Interviewer: An arginine on a loop of the target, beside a helix with exposed leucines, pairs with an aspartate of our starting nanobody. The target is Activator of photopigment and puc expression, from Hyphomicrobiales, possibly just one domain of it.

The target sequence is: MYRLFYMSTARRDLEKAEVNRMLAAAALKNSLMGITGAIGYDGERFAQILEGDKNDVTGLMETIRADNRHSGIVIIAEKTVERRIYEGWGMKHMDSLIFDDFESAMADA

The starting nanobody is: QVQLVESGGGLVQAGGSLRLSCAASGFTDRDALMYWYRQAPGKEREWVAAILLSSGKTEYADSVKGRFTISRDNAKNTVYLQMNSLKPEDTAVYYCYVDYRGEYWGQGTQVTVSA

The predicted pose of the binder on its target:
Amino acid sequence: MYRLFYMSTARRDLEKAEVNRMLAAAALKNSLMGITGAIGYDGERFAQILEGDKNDVTGLMETIRADNRHSGIVIIAEKTVERRIYEGWGMKHMDSLIFDDFESAMADA
Amino acid sequence: QVQLVESGGGLVQAGGSLRLSCAASGFTDRDALMYWYRQAPGKEREWVAAILLSSGKTEYADSVKGRFTISRDNAKNTVYLQMNSLKPEDTAVYYCYVDYRGEYWGQGTQVTVSA
Repeated sequence: MYRLFYMSTARRDLEKAEVNRMLAAAALKNSLMGITGAIGYDGERFAQILEGDKNDVTGLMETIRADNRHSGIVIIAEKTVERRIYEGWGMKHMDSLIFDDFESAMADA
Repeated sequence: QVQLVESGGGLVQAGGSLRLSCAASGFTDRDALMYWYRQAPGKEREWVAAILLSSGKTEYADSVKGRFTISRDNAKNTVYLQMNSLKPEDTAVYYCYVDYRGEYWGQGTQVTVSA
């Protein structure tokens, strides 16, 4: 099981409806791929934690890097884990980017 | 350049069936998520069905579950929507949509279901 946390800069001309569709599409796509985690947007930046099979998460990151709706992608953390922490949530949506919540998830104490 | 062209719309009586097609071009990657949306007059576009091209796994809106089936033919870069047991409330313009490194819409195809 693999867990990865990245952040990125949203494209400045994204309208609210477009962002909402993008977040919903990401959640559905990740669910259909068996990937769980959390995704957030604060008006300027996206953040996402992805959990799943390492090959699936790594492949999804290639598509995410190429997405034209954001740029400046930085992998904050990645690690092998024994089990998911978002199993019951699917892809959790966050109304704001709270680094402490994301960093706590990656610490997995 | 991603392009989506819908076809197969038309007039059908309630209880009937139609099959829509969406021919896609401009990408070959199979991790694309393709959708059918619809928009009835005076309403917002609503999601109907989705398919992940890599696995063929699907999801449906509750209003069409059990009546509509989304499928794909990756060799033809085409996605289908089989619509059975059609109702007058299914009348709408049906749009093909893909989320693949951006969002892209087709021009739509009209489906009209008469009582």

How do they meet?

Designer: Every structure and outcome here is a computed prediction about the interface, not a measurement. Numbering runs sequentially along each chain, without an antibody scheme. That arginine is target Arg69, and its partner is Asp99 in the binder's CDR3 loop. Binder Glu103 pairs with target Arg21, while CDR1 and CDR2 lie against the helix carrying target Ala25, Leu28, Lys29, Leu32 and Met33.

Interviewer: The first round takes binder Leu33 to Ser, in CDR1. Is that a gain or a loss for binding?

Designer: A predicted gain, so it becomes the working design. Leucine rests on target Leu28 and Lys29, serine only on Lys29. Binder Tyr35 gains a hydrogen bond to the backbone of target Ala25, although CDR3 loses contacts with target Ala25 and Asn68. The smaller side chain may let CDR1 settle better against the helix.

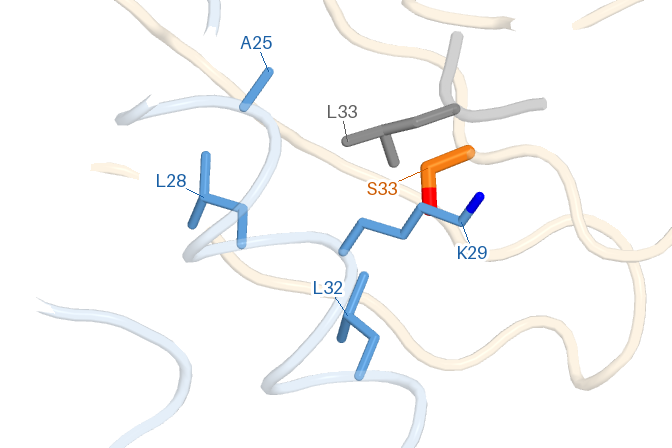
Leu33 to Ser, with the old side chain gray, the new one orange, and target Ala25, Leu28, Lys29 and Leu32 blue. In every panel, a dashed line is a polar contact in that particular model; a bond that most other predictions lack is treated as absent in the text.

Interviewer: Suppose we add Tyr35 to Ile, also in CDR1. Is the binder poorer?

Designer: Yes, it is predicted to be poorer. Isoleucine still lies against target Ala25 and Leu28, but it has no hydroxyl for the hydrogen bond to Ala25, which probably explains the loss.

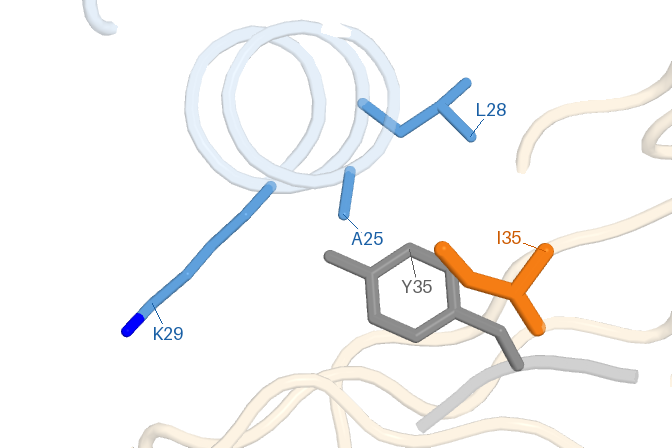
Tyr35 to Ile, beside target Ala25, Leu28 and Lys29.

Interviewer: A colleague thinks Ala50 to Thr, in CDR2, weakens binding. Does it?

Designer: No, predicted binding is comparable. Alanine only grazes target Leu32, whereas threonine rests against it. The added contact brings no clear benefit, so alanine stays.

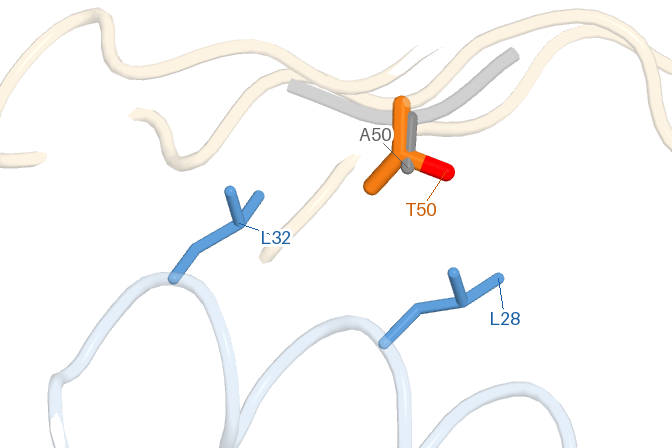
Ala50 to Thr, near target Leu28 and Leu32.

Interviewer: Next door in the binder, is Ile51 to Thr a gain or a loss?

Designer: Seemingly neither; the prediction is a wash. Both side chains only brush target Leu32, so little changes at the interface, and isoleucine stays.

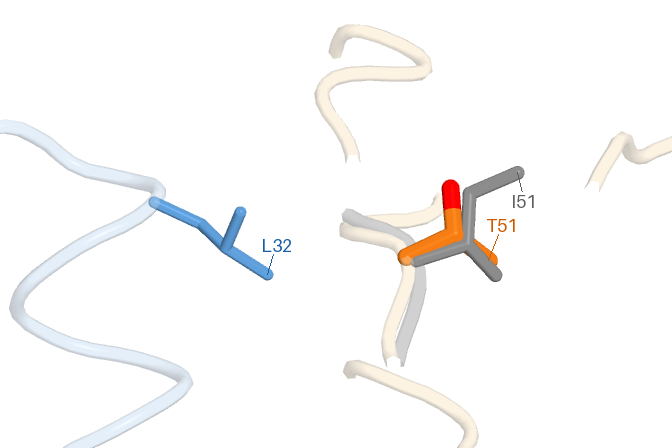
Ile51 to Thr, with target Leu32.

Interviewer: Suppose the binder carries Ser33 to Arg. Does it bind more poorly?

Designer: Yes, far more poorly in the prediction. Serine sits against target Lys29, but with arginine the binder cannot be placed reliably. A long, positive side chain might crowd and repel that lysine, though there are no dependable contacts to confirm it.

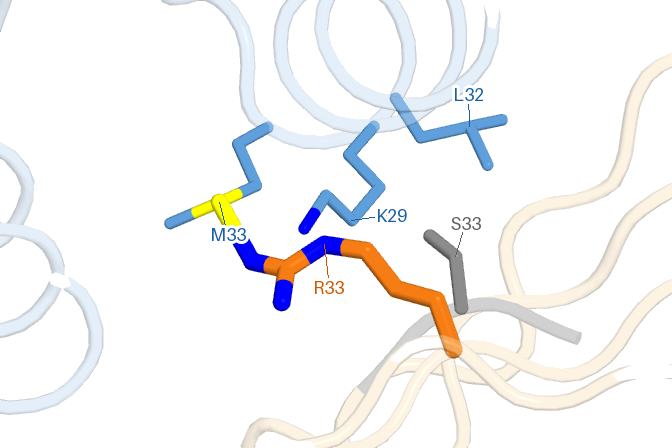
Ser33 to Arg, with target Lys29, Leu32 and Met33.

Interviewer: Is my colleague right that binder Tyr35 to Gln binds less well than the working design?

Designer: Yes, the predicted loss is large. Glutamine hardly reaches target Ala25 and Leu28, and the hydrogen bond to Ala25 goes. Binder Arg101 regains a backbone hydrogen bond with target Asn68, without rescuing the design. Since isoleucine keeps the packing and suffers less, both tyrosine's ring and its hydroxyl seem to count.

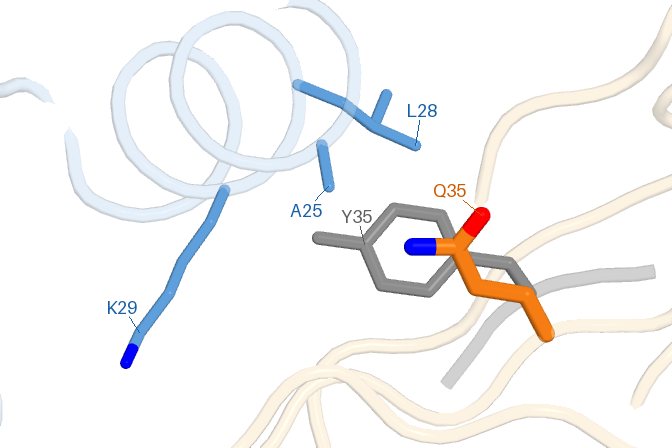
Tyr35 to Gln, beside target Ala25, Leu28 and Lys29.

Interviewer: In CDR3, is Arg101 to Phe a gain or a loss?

Designer: A computed gain, and it joins Ser33 in the working design. Going into this round, arginine lies against target Ala66 and Asp67. Phenylalanine keeps both and also covers Thr63. A flat, nonpolar ring plausibly suits the methyl groups of that alanine and threonine better than a flexible, charged chain does.

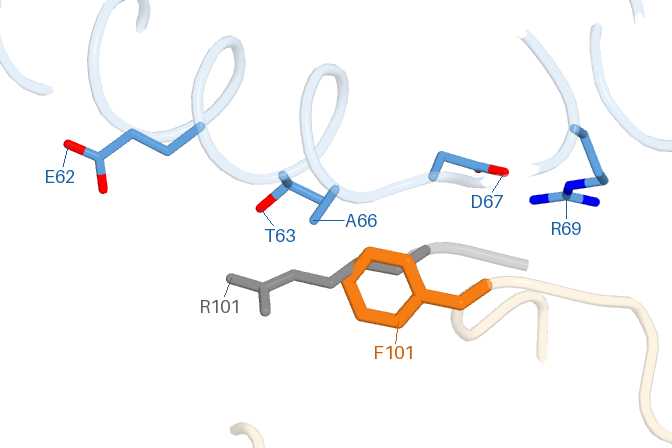
Arg101 to Phe, among target Glu62, Thr63, Ala66, Asp67 and Arg69.

Interviewer: Suppose we follow that with Phe101 to Val. Is the binder poorer?

Designer: Yes, poorer as modelled. Valine holds on to target Ala66 but loses Thr63 and Asp67. Being nonpolar is apparently not enough without the reach to span this patch.

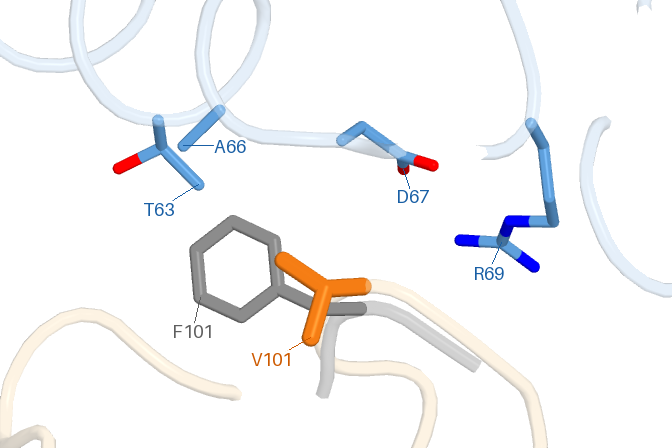
Phe101 to Val, with target Thr63, Ala66, Asp67 and Arg69.

Interviewer: My colleague expects weaker binding from Thr58 to Asn, in CDR2. Do you agree?

Designer: No, computed binding is much the same. Either residue makes only glancing contact with target Leu32, and the working design keeps threonine.

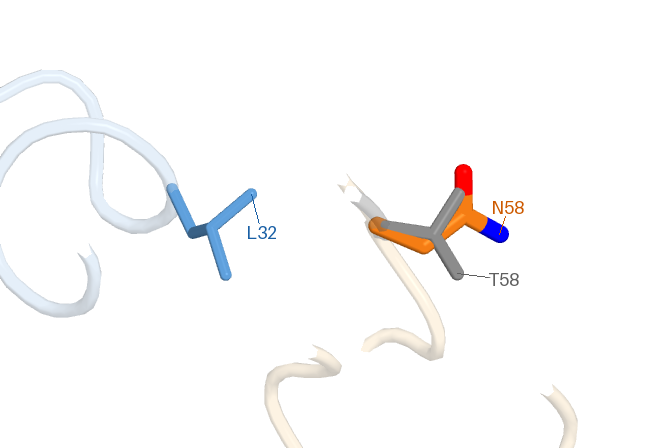
Thr58 to Asn, near target Leu32.

Interviewer: Does Tyr97 to Phe, at the base of CDR3, help or hurt?

Designer: Neither, by the prediction. Tyrosine skims target Arg21 and Ala25, and phenylalanine skims only Ala25. The hydroxyl looks dispensable here, but the mutation is not carried forward.

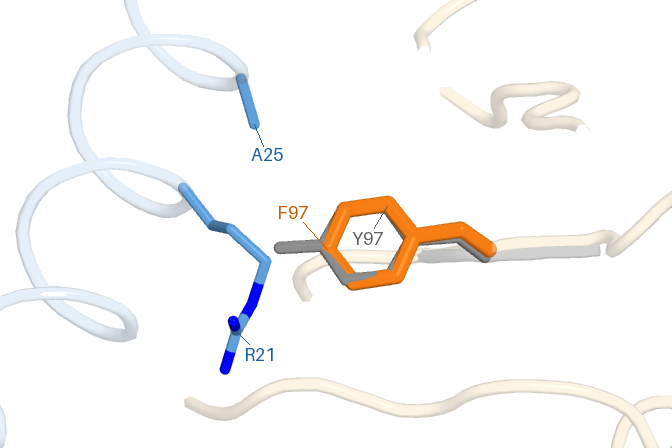
Tyr97 to Phe, with target Arg21 and Ala25.

Interviewer: Suppose CDR3 has Asp99 to Gly. Does binding suffer?

Designer: Yes, predicted binding falls sharply. Aspartate forms a salt bridge with target Arg69, despite lying near the like-charged Asp67. Glycine scarcely meets Arg69, the binder shifts, and its Phe101 comes off target Thr63. The bridge probably anchors the loop, and glycine's flexibility may add to the damage.

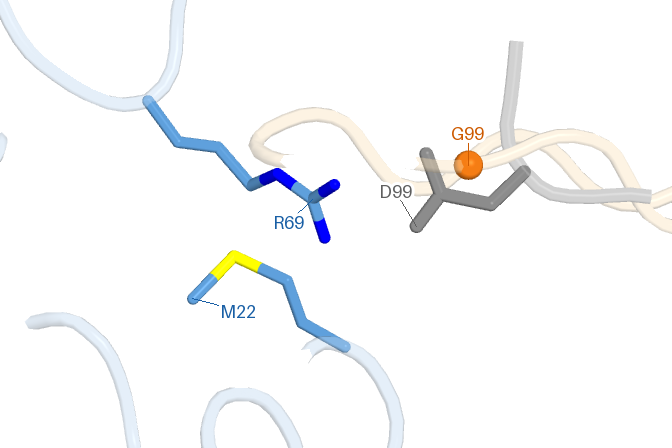
Asp99 to Gly, with target Met22 and Arg69.

Interviewer: Is it true, as my colleague thinks, that Glu103 to Asp in the same loop binds more poorly?

Designer: Yes, much more poorly in the model. Glutamate bridges to target Arg21 and rests against Glu18. Aspartate, one carbon shorter, pairs with target Arg69 instead and loses the packing on Glu18 while staying near its negative charge. The acid seems to need enough length to reach Arg21.

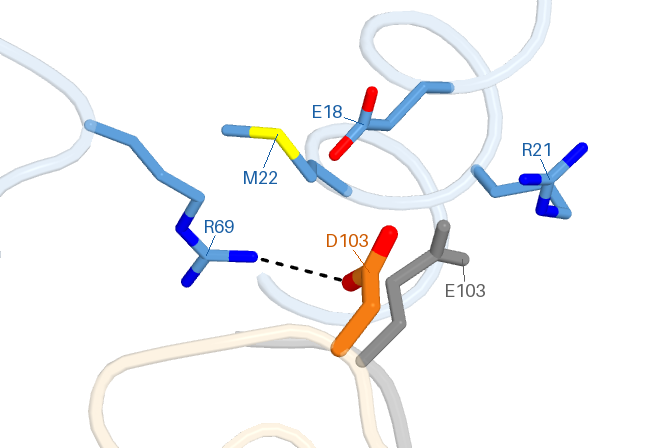
Glu103 to Asp, among target Glu18, Arg21, Met22 and Arg69.

Interviewer: Is Glu59 to Tyr, in CDR2, a gain or a loss?

Designer: A large predicted loss. Glutamate by now only brushes target Leu28 and Leu32, and the tyrosine variant has no trustworthy bound position. The ring may be too bulky, but the contacts do not settle the cause.

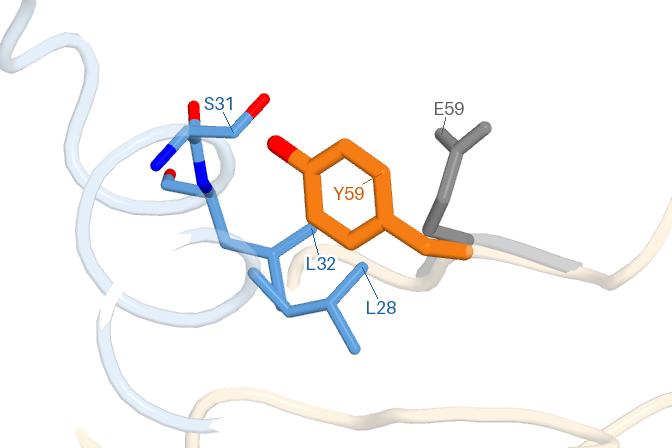
Glu59 to Tyr, laid onto the earlier design's pose, with target Leu28, Ser31 and Leu32.

Interviewer: Suppose binder Ile51 to Thr returns, now alongside Phe101. Is the binder poorer?

Designer: No, it is predicted to be about as good as before. Contact with target Leu32 is again marginal for both residues, and isoleucine remains.

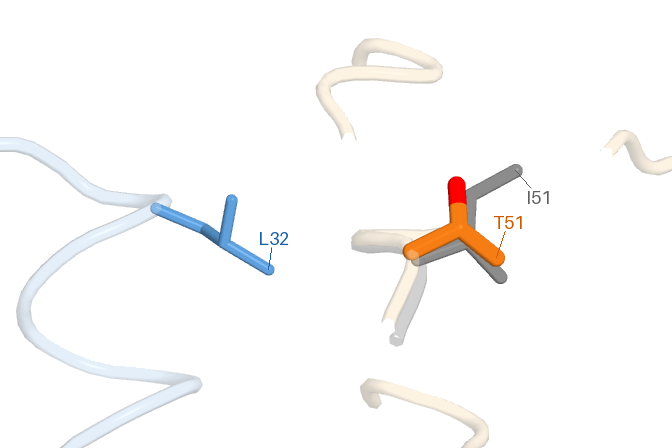
Ile51 to Thr in this round, near target Leu32.

Interviewer: My colleague suspects that binder Tyr97 to Ser weakens binding. Is that so?

Designer: Yes, and the computed drop is large. Serine makes no lasting contact with the target, and the effects spread. Binder Asp31 loses its hydrogen bond to target Lys29, binder Tyr35 its packing on target Ala25, and binder Phe101 its contact with target Thr63. Since phenylalanine is tolerated, I infer that the ring supports the binding face, however lightly it touches the target.

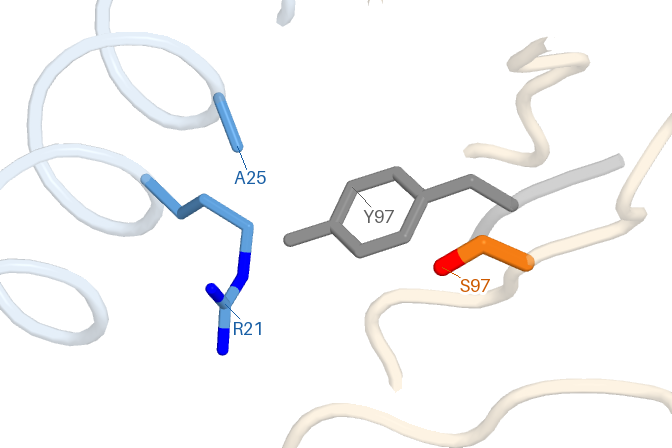
Tyr97 to Ser, with target Arg21 and Ala25.

Interviewer: Asp31 to Lys reverses a charge in CDR1. Gain or loss?

Designer: A wash, as modelled. The backbone hydrogen bond with target Lys29 gives way to a faint contact, suggesting that neither that bond nor the negative charge is essential. Aspartate stays.

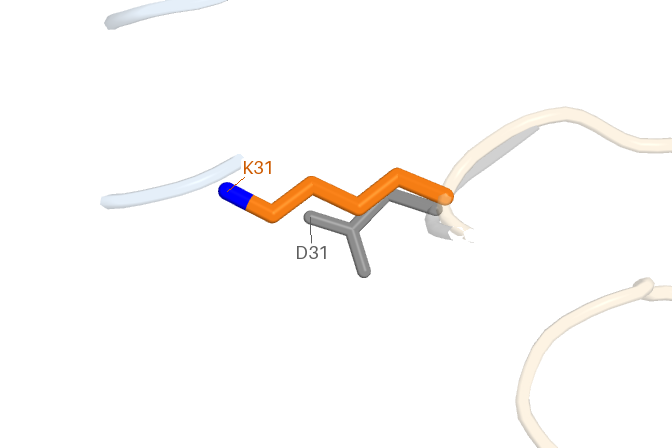
Asp31 to Lys, with no target residue close enough to be drawn.

Interviewer: Suppose the mutation is binder Ile51 to Leu. Is binding poorer?

Designer: Yes, far poorer in the prediction. The light touch on target Leu32 fades, binder Ser33 leaves target Lys29, and binder Asp31 gains a hydrogen bond to target Thr63. Isoleucine and the tolerated threonine both branch right next to the backbone, whereas leucine branches farther out. That shape may help hold the loops in place.

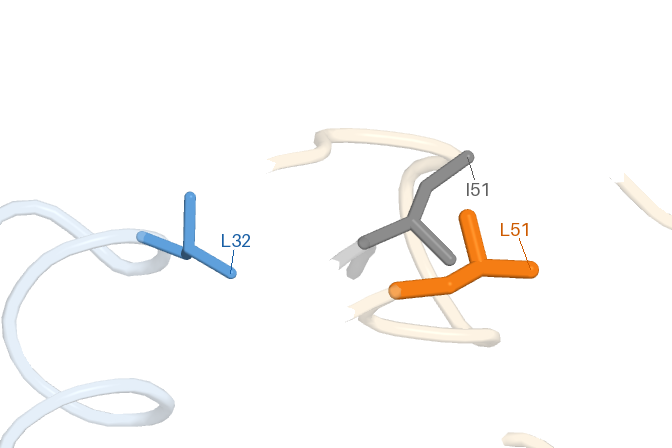
Ile51 to Leu, with target Leu32.

Interviewer: Does Lys57 to Arg, in CDR2, bind more poorly, as my colleague believes?

Designer: No, expected binding is comparable. Both lie against target Leu32, and arginine adds a hydrogen bond to its backbone. That bond may do little more than replace one with water, and lysine is retained.

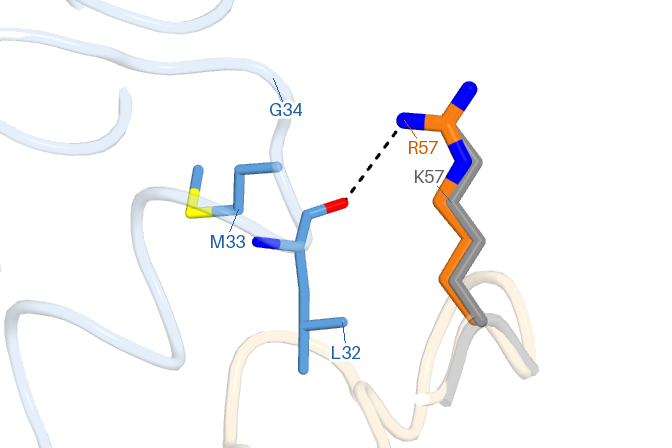
Lys57 to Arg, beside target Leu32, Met33 and Gly34.

Interviewer: Is Leu52 to Val, in the same loop, a gain or a loss?

Designer: A heavy predicted loss. Leucine spans target Leu32 and Met33, while valine reaches only Leu32. Binder Glu59 moves against that target leucine, and binder Asp31 loses its backbone hydrogen bond to target Lys29. The shorter side chain probably leaves the nonpolar patch partly uncovered.

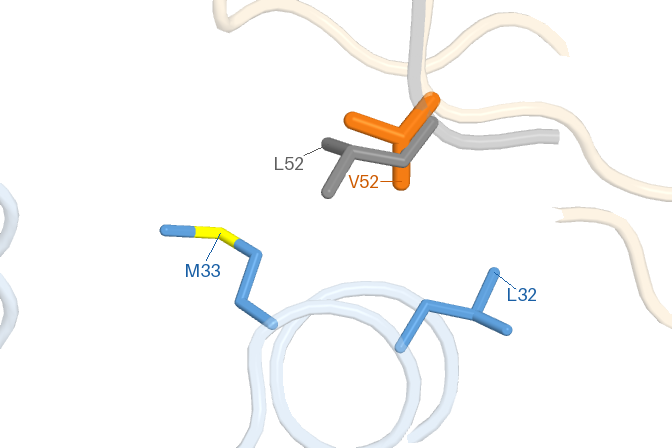
Leu52 to Val, with target Leu32 and Met33.

Interviewer: Which design comes out best overall?

Designer: The one carrying Leu33 to Ser and Arg101 to Phe. It is predicted to bind far better than the starting nanobody, with moderate confidence in the modelled interface.

Its sequence is: QVQLVESGGGLVQAGGSLRLSCAASGFTDRDASMYWYRQAPGKEREWVAAILLSSGKTEYADSVKGRFTISRDNAKNTVYLQMNSLKPEDTAVYYCYVDYFGEYWGQGTQVTVSA

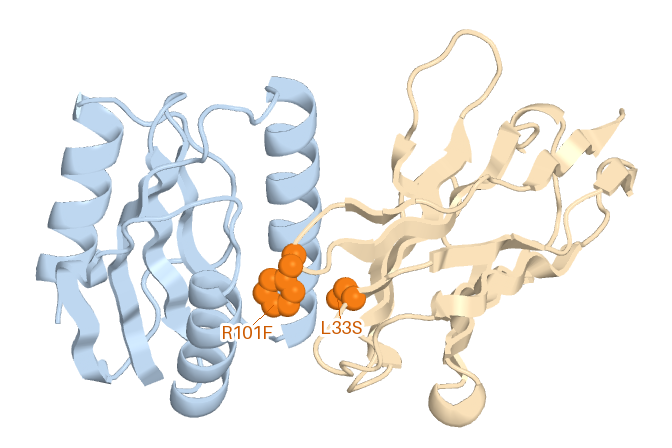
The whole final complex, with the target pale blue, the binder pale orange, and the changed side chains, Ser33 and Phe101, as orange spheres.

Interviewer: So what does this target want from a binder?

Designer: Along the target helix, the predictions favor a small residue at binder position 33 beside Lys29, a tyrosine at 35 to cover Ala25 and Leu28 and bond to the backbone, and a leucine at 52 to span Leu32 and Met33. In CDR3, they favor Asp99 for target Arg69, Glu103 for target Arg21, and an aromatic ring at 101 across target Thr63, Ala66 and Asp67. Binder Trp47 and Trp105 rest on target Leu28 and Arg21 respectively, though no round tests them.

Behind those contacts, the binder seems to need a ring at 97 and branching next to the backbone at 51. The mutations tried at 31, 50, 57 and 58 make little difference. The predictions argue against arginine at 33, tyrosine at 59, and shortening the side chains at 35, 52, 99, 101 or 103, even when the replacement keeps the same charge or nonpolar character.